The target is a fibronectin type-III domain-containing protein from a Verrucomicrobiota bacterium. Its binding site consisted mainly of β-strands, with a few neighboring loop residues.

Target sequence: MSSRFYHHLLIVLVSLVSTQALHAATRTVKFAWKASPSAEVVGYKIFWGAGSHNYQNVRDVKNVLTTSVTLSETKYYVAVTAYSMTANSWFSNEVIVPPL

Starting nanobody (VHH): EVQLLESGGGEVQPGGSLRLSCAASGFTIGDTFMSWYRQAPGKQREWVSTIYGGGGTVYAESVKGRFTISRDNAKNTLYLQMSSLRAEDTAVYYCAKWDANAEIIPLDNGGPDYWGQGTLVTVKP

Backbone model:
């Protein structure tokens, strides 16, 4: 008489709760940048994202040299471009905003 | 060697005025961002104001309209003119220099290359 082995899987749920994943906490960081030397510049865009040279976010700040960005408490990379009526500049240096 | 030497701190009555100076050496002050920070007793250092290489200025909201940042490139000296002083302005004030190659800086999230020793401003109660 063949018997079949029934496997009873005891699922032990180990709940790891990351407080970071449950928080919508933010901080505001203020940036300033040098004016482009080009007379054709009419504005600036600020870029930010979680990866170096990989920016998921952009804001056109118009012709100003400072702005505030509300960021989550994780690490961010931030850069700016200048733009004219026809073109965008290269990215500035990156600013690294470290995690809190 | 880069050096930043603050002076002009002291005691002042509420509503009074005071001018801070920061004598810079080892670099040309007009080529970089320069900032003032302050640290009140028991608090974290906070950003006060920044001047650009090209002369543009920006201020923390708490001091806007009362403080003026300026520089004298011939003297290689940064200034902070403070007026309408209040008790909450009591702090050690620091002059700070940013990397000359920085094109964008985080004003209120750390990062200056060099700091002065600070000068104490006390606004009497």
């Amino acid at each position: 008489m063949s018997s079949r082995f029934y496997h009873h899987l005891l699922i032990v749920l180990v709940s790891l709760v990351s407080t970071q994943a449950l928080h919508a906490a933010t901080r505001t960081v203020k940036f300033a940048w040098k004016a482009s030397p080009s007379a054709e510049v009419v504005g600036y865009k600020i870029f930010w994202g979680a990866g170096s040279h990989n920016y998921q976010n952009v804001r056109d700040v118009k012709n100003v040299l400072t702005t505030s960005v509300t960021l989550s408490e994780t690490k961010y990379y931030v850069a700016v471009t200048a733009y004219s009526m026809t073109a965008n500049s290269w990215f500035s240096n990156e600013v690294i905003v470290p995690p809190l | 060697e880069v050096q930043l030497l603050e002076s002009g701190g002291g005691e002042v009555q509420p509503g009074g005025s005071l001018r801070l100076s920061c004598a810079a050496s080892g670099f040309t002050i007009g080529d970089t961002f320069m900032s003032w920070y302050r640290q009140a007793p028991g608090k974290q250092r906070e950003w006060v104001s920044t001047i650009y290489g090209g002369g543009g200025t920006v201020y923390a909201e708490s001091v806007k309209g009362r403080f003026t940042i300026s520089r004298d490139n011939a003297k290689n000296t940064l200034y902070l003119q403070m007026s309408s002083l209040r008790a909450e302005d009591t702090a050690v004030y620091y002059c700070a220099k940013w990397d000359a190659n920085a094109e964008i800086i985080p004003l209120d999230n750390g990062g200056p290359d060099y700091w002065g020793q600070g000068t104490l401003v006390t606004v009497k109660p």

Numbering runs sequentially along each chain, not by an antibody scheme. All structures were predicted, and all outcomes were computed from their interfaces rather than measured.

In the starting model, the binder's CDR3 paired through backbone hydrogen bonds with target K30, A32 and K34, while CDR1 and CDR2 packed alongside. Each mutant was compared with its parent, the best design up to that point.

## Mutant 1

A100E and L107K introduced charges into CDR3. The backbone of A100 had hydrogen-bonded to target K34, and L107 had lain against target K30, F31 and A32. Predicted binding was much weaker, with no reliable pose. Lysine may have been a poor neighbor for the similarly charged K30, although either substitution could have been responsible.

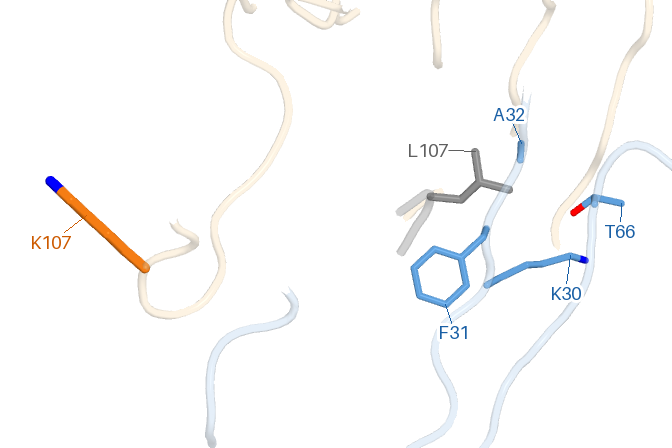
L107K is shown beside target K30, F31 and A32, with the old side chain gray, the new one orange and the target's residues blue. Each close-up shows one of several predicted models, with close polar atoms joined by dashes; the discussion ignores those that don't recur across predictions.

## Mutant 2

I105V and L107M altered two CDR3 residues that had paired with the target backbone and touched its A32. The mutant scored far below the parent and could not be placed confidently. Both substitutions were conservative, suggesting that shape mattered here as well as hydrophobicity.

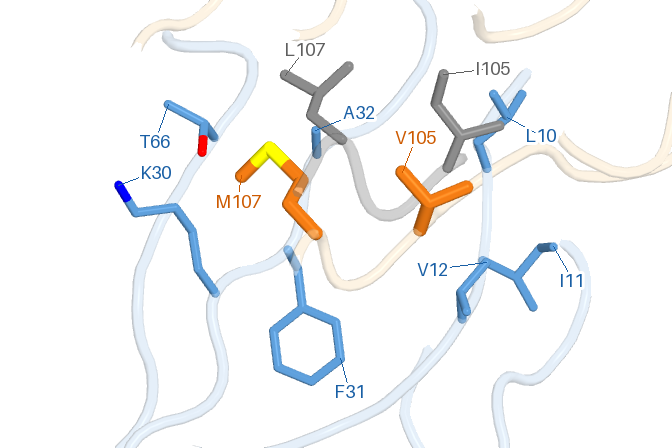
I105V and L107M appear with target L10 to V12 and K30 to A32.

## Mutant 3

Y52I replaced a CDR2 tyrosine touching target A32, W33 and L65, while I104L, I105Y and P106M changed a CDR3 stretch covering target F31 to W33 and V95. The combination came out behind in the prediction. L104 and M106 reached additional residues, but I52 lost the hydrogen bond to target L65, Y105 no longer packed against A32, and nearby CDR3 contacts disappeared. The losses apparently outweighed the gains.

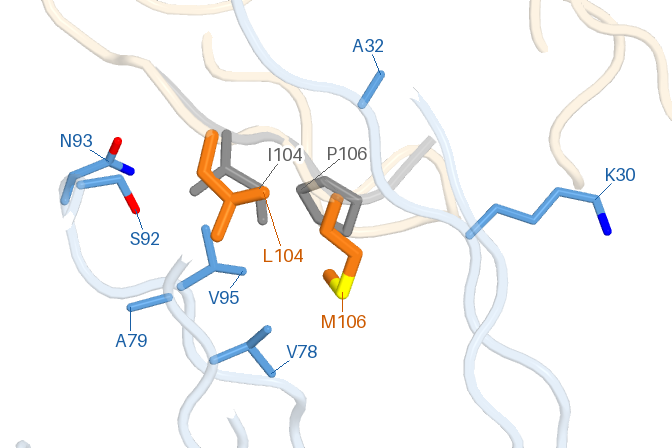
I104L and P106M are drawn with target K30, A32, V78 and V95.

## Mutant 4

V58L changed a CDR2 contact with target T66, and I105R a CDR3 contact with target A32. Together they were computed to be highly unfavorable, and no dependable complex emerged. Long, charged arginine may have suited the small nonpolar A32 poorly.

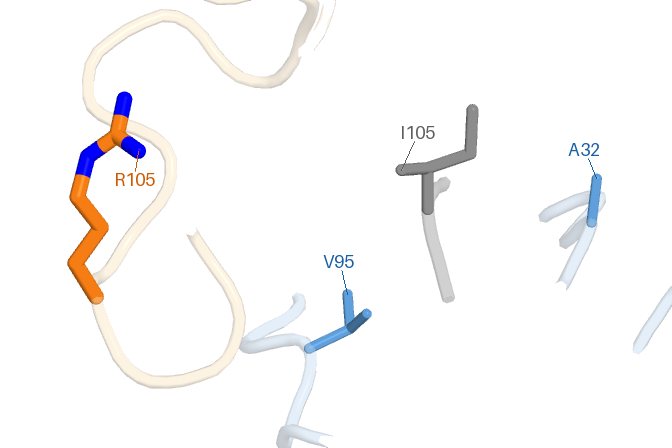
I105R is shown with target A32 and V95.

## Mutant 5

F33E replaced the CDR1 ring lying on target A32 to K34. It came with I104L, L107K and N109W, at CDR3 positions whose target partners included V80, K30 and V29, respectively. The set was expected to hurt greatly, and its placement was uncertain. Exchanging two hydrophobic contacts for charges was a plausible cause.

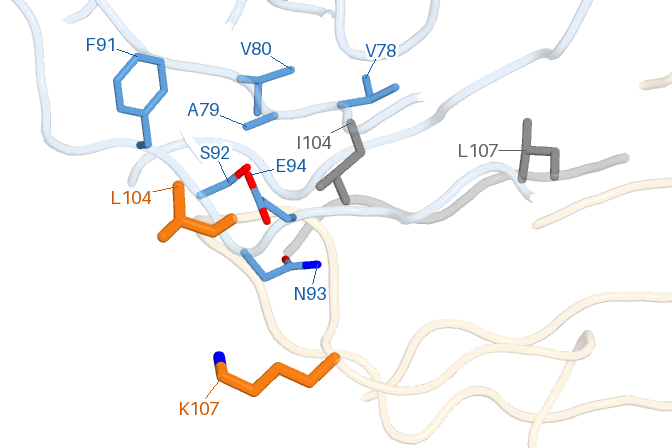
I104L and L107K appear with target V78 to V80 and F91 to E94.

## Mutant 6

E103Q and I104F changed adjacent CDR3 residues. E103 had hydrogen-bonded to target K34 and N93, and I104 had sat among target F31, W33, V80 and V95. This mutant scored above the parent and replaced it. F104 additionally reached target I46, V78 and A79, while Q103 kept its own backbone bonds but lost the bond to the N93 backbone. The ring probably filled the hydrophobic pocket more fully, though its effect was not isolated.

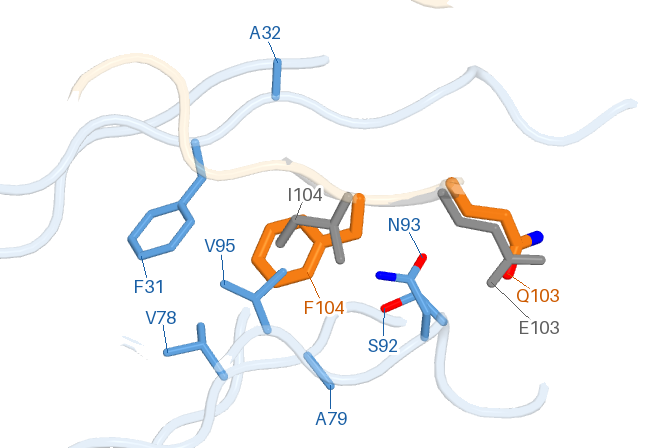
I104F and E103Q are drawn with target F31, V78, A79, N93 and V95.

## Mutant 7

G53D, at a CDR2 position without a steady contact, accompanied A100T, A102N and D108N in CDR3. Both alanine backbones had bonded to target K34, and D108 to the backbone of target K30. Predicted binding was much stronger, and all four substitutions were carried forward. D53 now lay against target K34, and N108 bonded to the target backbone at both T28 and K30 while touching V29. T100 retained its bond, whereas N102 made only slight contact. An acid beside lysine and extended bonding along the strand could both have contributed.

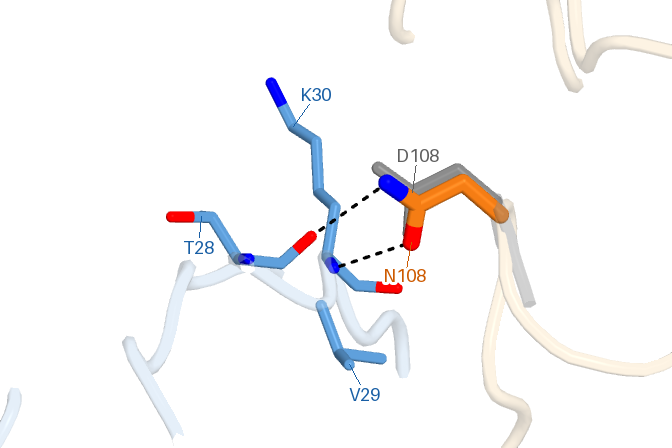
D108N is shown with target T28, V29 and K30.

## Mutant 8

Y52F removed the hydroxyl from a residue bonded to the target L65 backbone, and L107G removed the side chain covering target K30 to A32. The mutant fell far behind in the prediction. It adopted a different pose, with F52 against target S3 and W90 and G107 lacking steady contact. The deleted groups had presumably helped fix the original arrangement.

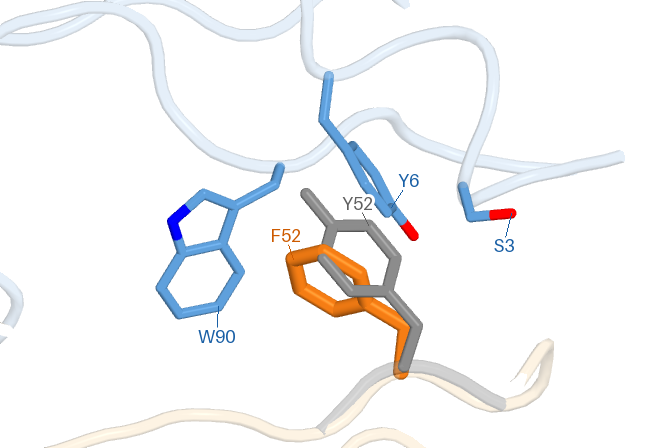
Y52F appears with target S3, Y6 and W90.

## Mutant 9

F33W and Y52L changed the CDR1 and CDR2 rings that shared target A32 and W33. The pair was computed to be strongly unfavorable. The new tryptophan retained the phenylalanine's partners, but L52 kept only its packing against target L65, and binder D53 lost target K34. Leucine probably covered this surface less well, and the larger ring may have displaced D53.

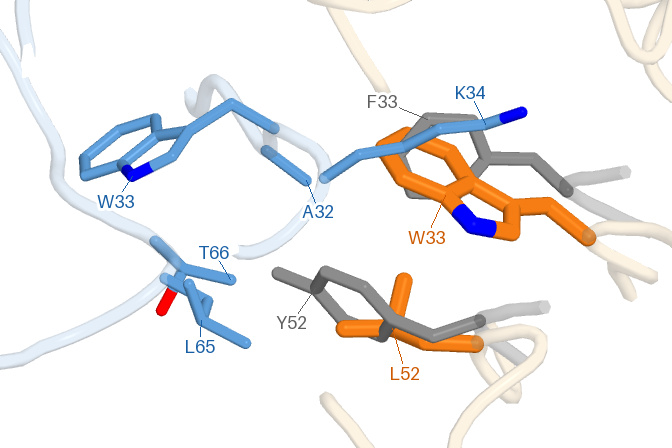
F33W and Y52L are drawn with target A32 to K34, L65 and T66.

## Mutant 10

F104W enlarged the ring in the target's pocket, and L107E replaced the leucine on target K30 to A32. The result scored far below the parent. The binder shifted pose, leaving W104 against target Y83 and E107 without a steady partner. Tryptophan may have been too bulky, or glutamate too polar.

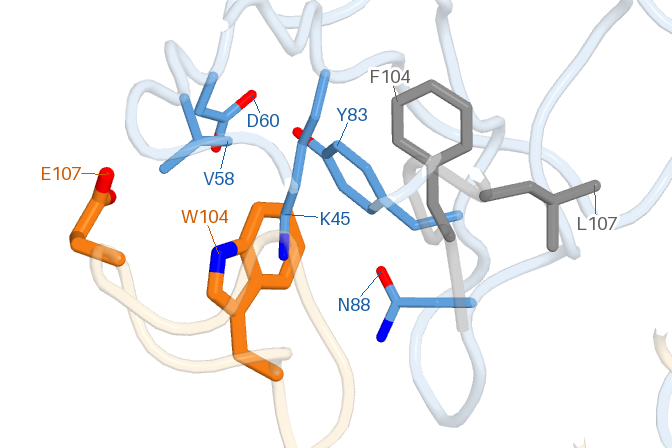
F104W and L107E are shown with target K45, V58, D60 and Y83.

## Mutant 11

F33I, F104M, I105L and L107D altered the pocket residue and three side chains that had met target A32. Predicted binding was far weaker, and no pose was convincing. Losing two rings while adding a charge probably disrupted the hydrophobic packing.

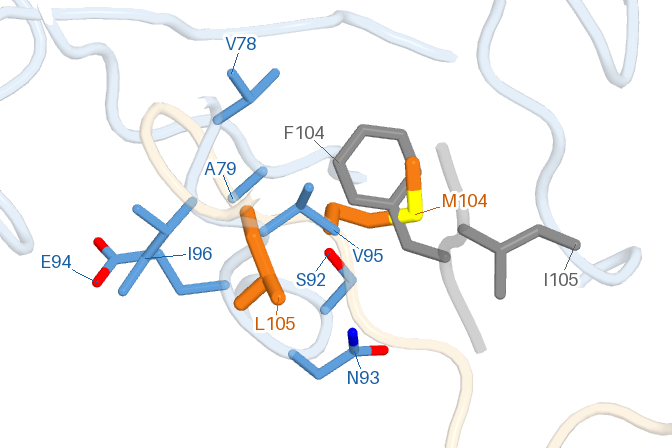
F104M and I105L appear with target V78, A79 and S92 to I96.

## Mutant 12

Y59Q changed a CDR2 residue that had grazed target K30, and Q103D a CDR3 residue whose backbone bonded to target K34 and N93. The mutant scored about level with the parent, which was retained. D103 preserved those bonds and formed a salt bridge with K34, while Q59 remained marginal. The contacts did not explain why the bridge brought no net gain.

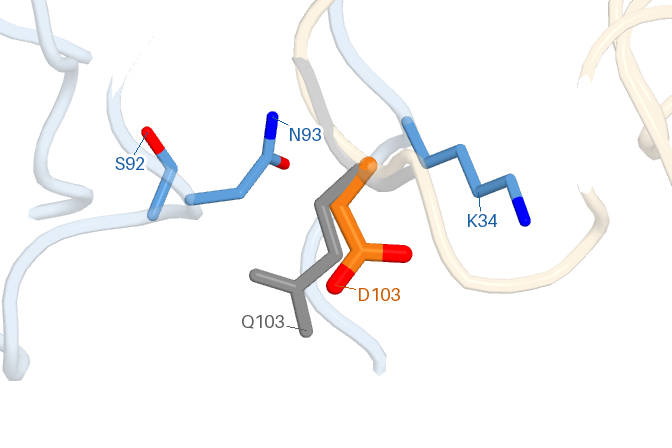
Q103D is drawn with target K34, S92 and N93.

## Mutant 13

Y52W enlarged the ring on target A32, W33 and L65, and Y59A shortened the side chain near target K30. Predicted binding was essentially unchanged, so the parent stayed. A59 had no steady contact. W52 kept the packing, added target T66 and bonded to the target backbone at W33 instead of L65, suggesting that another aromatic hydrogen-bond donor could serve here.

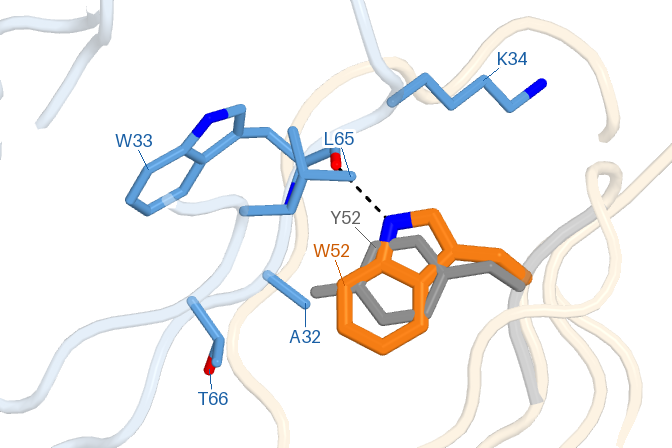
Y52W is shown with target A32 to K34, L65 and T66.

## Mutant 14

F33E and F104E put acids in place of the rings on target A32 to K34 and in the pocket. They were expected to hurt severely, and the model gave no trustworthy placement. Burying charge among nonpolar residues would likely have been costly.

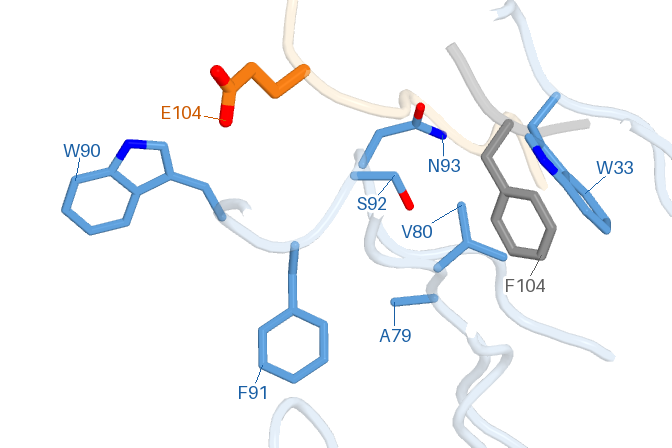
F104E appears with target W33, A79, V80 and N93.

## Mutant 15

F33Q replaced the same CDR1 ring, and P106L the CDR3 proline touching target F31 and V95. This pair came out far behind in the prediction. L106 gained target V97, but Q33 lost steady contact, and binder W47 and Y52 changed partners. The missing ring, the loss of proline's rigidity, or both may have unsettled the interface.

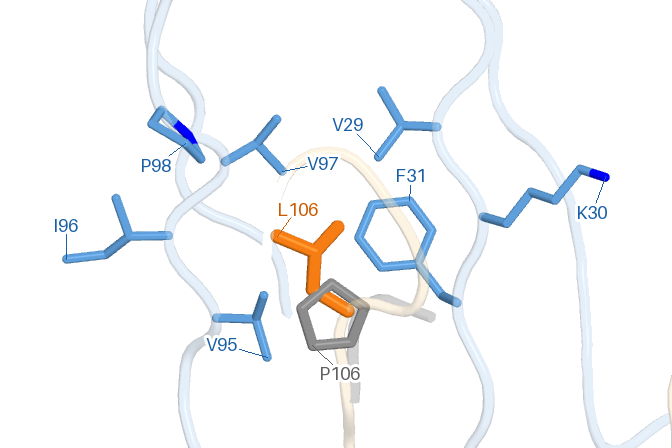
P106L is drawn with target F31, V95 and V97.

## Mutant 16

Y52F, I105W, L107Y and N108Q changed residues that had all bonded to the target backbone, at L65 or between T28 and A32. The combination was computed to be very unfavorable and yielded no reliable pose. Bulkier CDR3 side chains may have obstructed strand pairing.

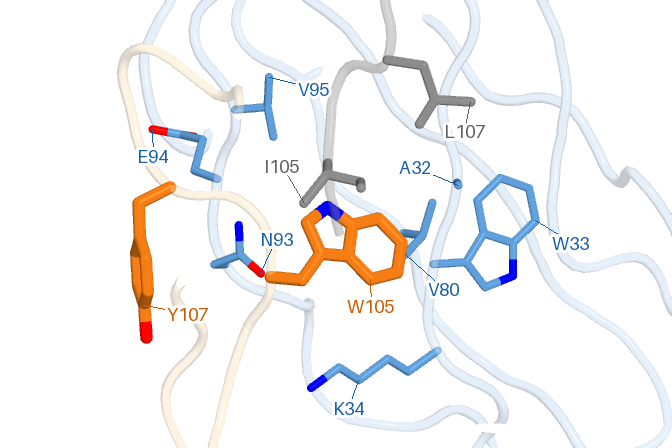
I105W and L107Y are shown with target A32 to K34 and N93 to V95.

## Mutant 17

T100W altered a CDR3 residue whose backbone bonded to target K34, and F104K replaced the pocket ring. The mutant scored far below the parent. In a different pose, W100 met target N88 and F91, while K104 merely brushed target K45. The pocket seemed no better suited to a positive charge than to a negative one.

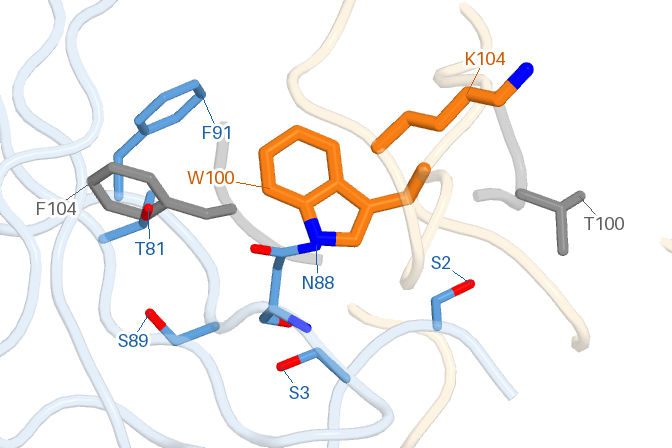
F104K and T100W appear with target T81, N88, S89 and F91.

## What the predictions favor

Mutant 7 was the best design, with much stronger predicted binding than the starting nanobody. It carried G53D, A100T, A102N, E103Q, I104F and D108N.

Final sequence: EVQLLESGGGEVQPGGSLRLSCAASGFTIGDTFMSWYRQAPGKQREWVSTIYDGGGTVYAESVKGRFTISRDNAKNTLYLQMSSLRAEDTAVYYCAKWDTNNQFIPLNNGGPDYWGQGTLVTVKP

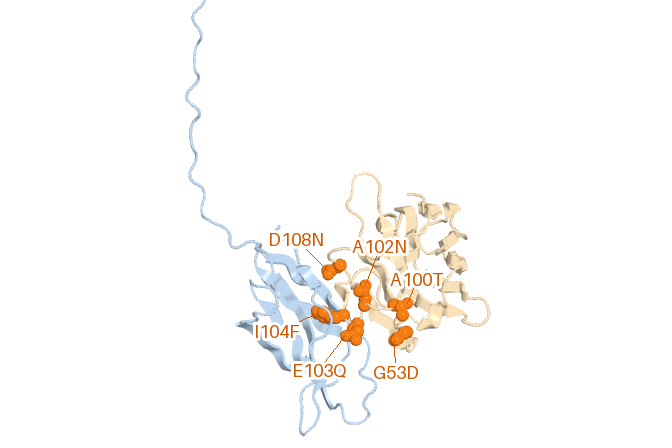
The final complex shows the target in pale blue, the binder in pale orange and the substituted side chains as orange spheres.

No substitution was made alone, so preferences at individual positions remained inferences. The predictions favored a CDR3 paired with the target backbone from K30 to K34, with phenylalanine at binder position 104 filling the hydrophobic pocket, I105, P106 and L107 retained, and asparagine at 108 extending the hydrogen bonds. Alongside it, they favored binder F33, an aromatic hydrogen-bond donor at 52 and aspartate at 53 beside target K34. Binder positions 59 and 103 appeared more tolerant. The predictions disfavored mutants with charges at 33, 104, 105 or 107, as well as those that reshaped the 105 to 107 segment, even conservatively.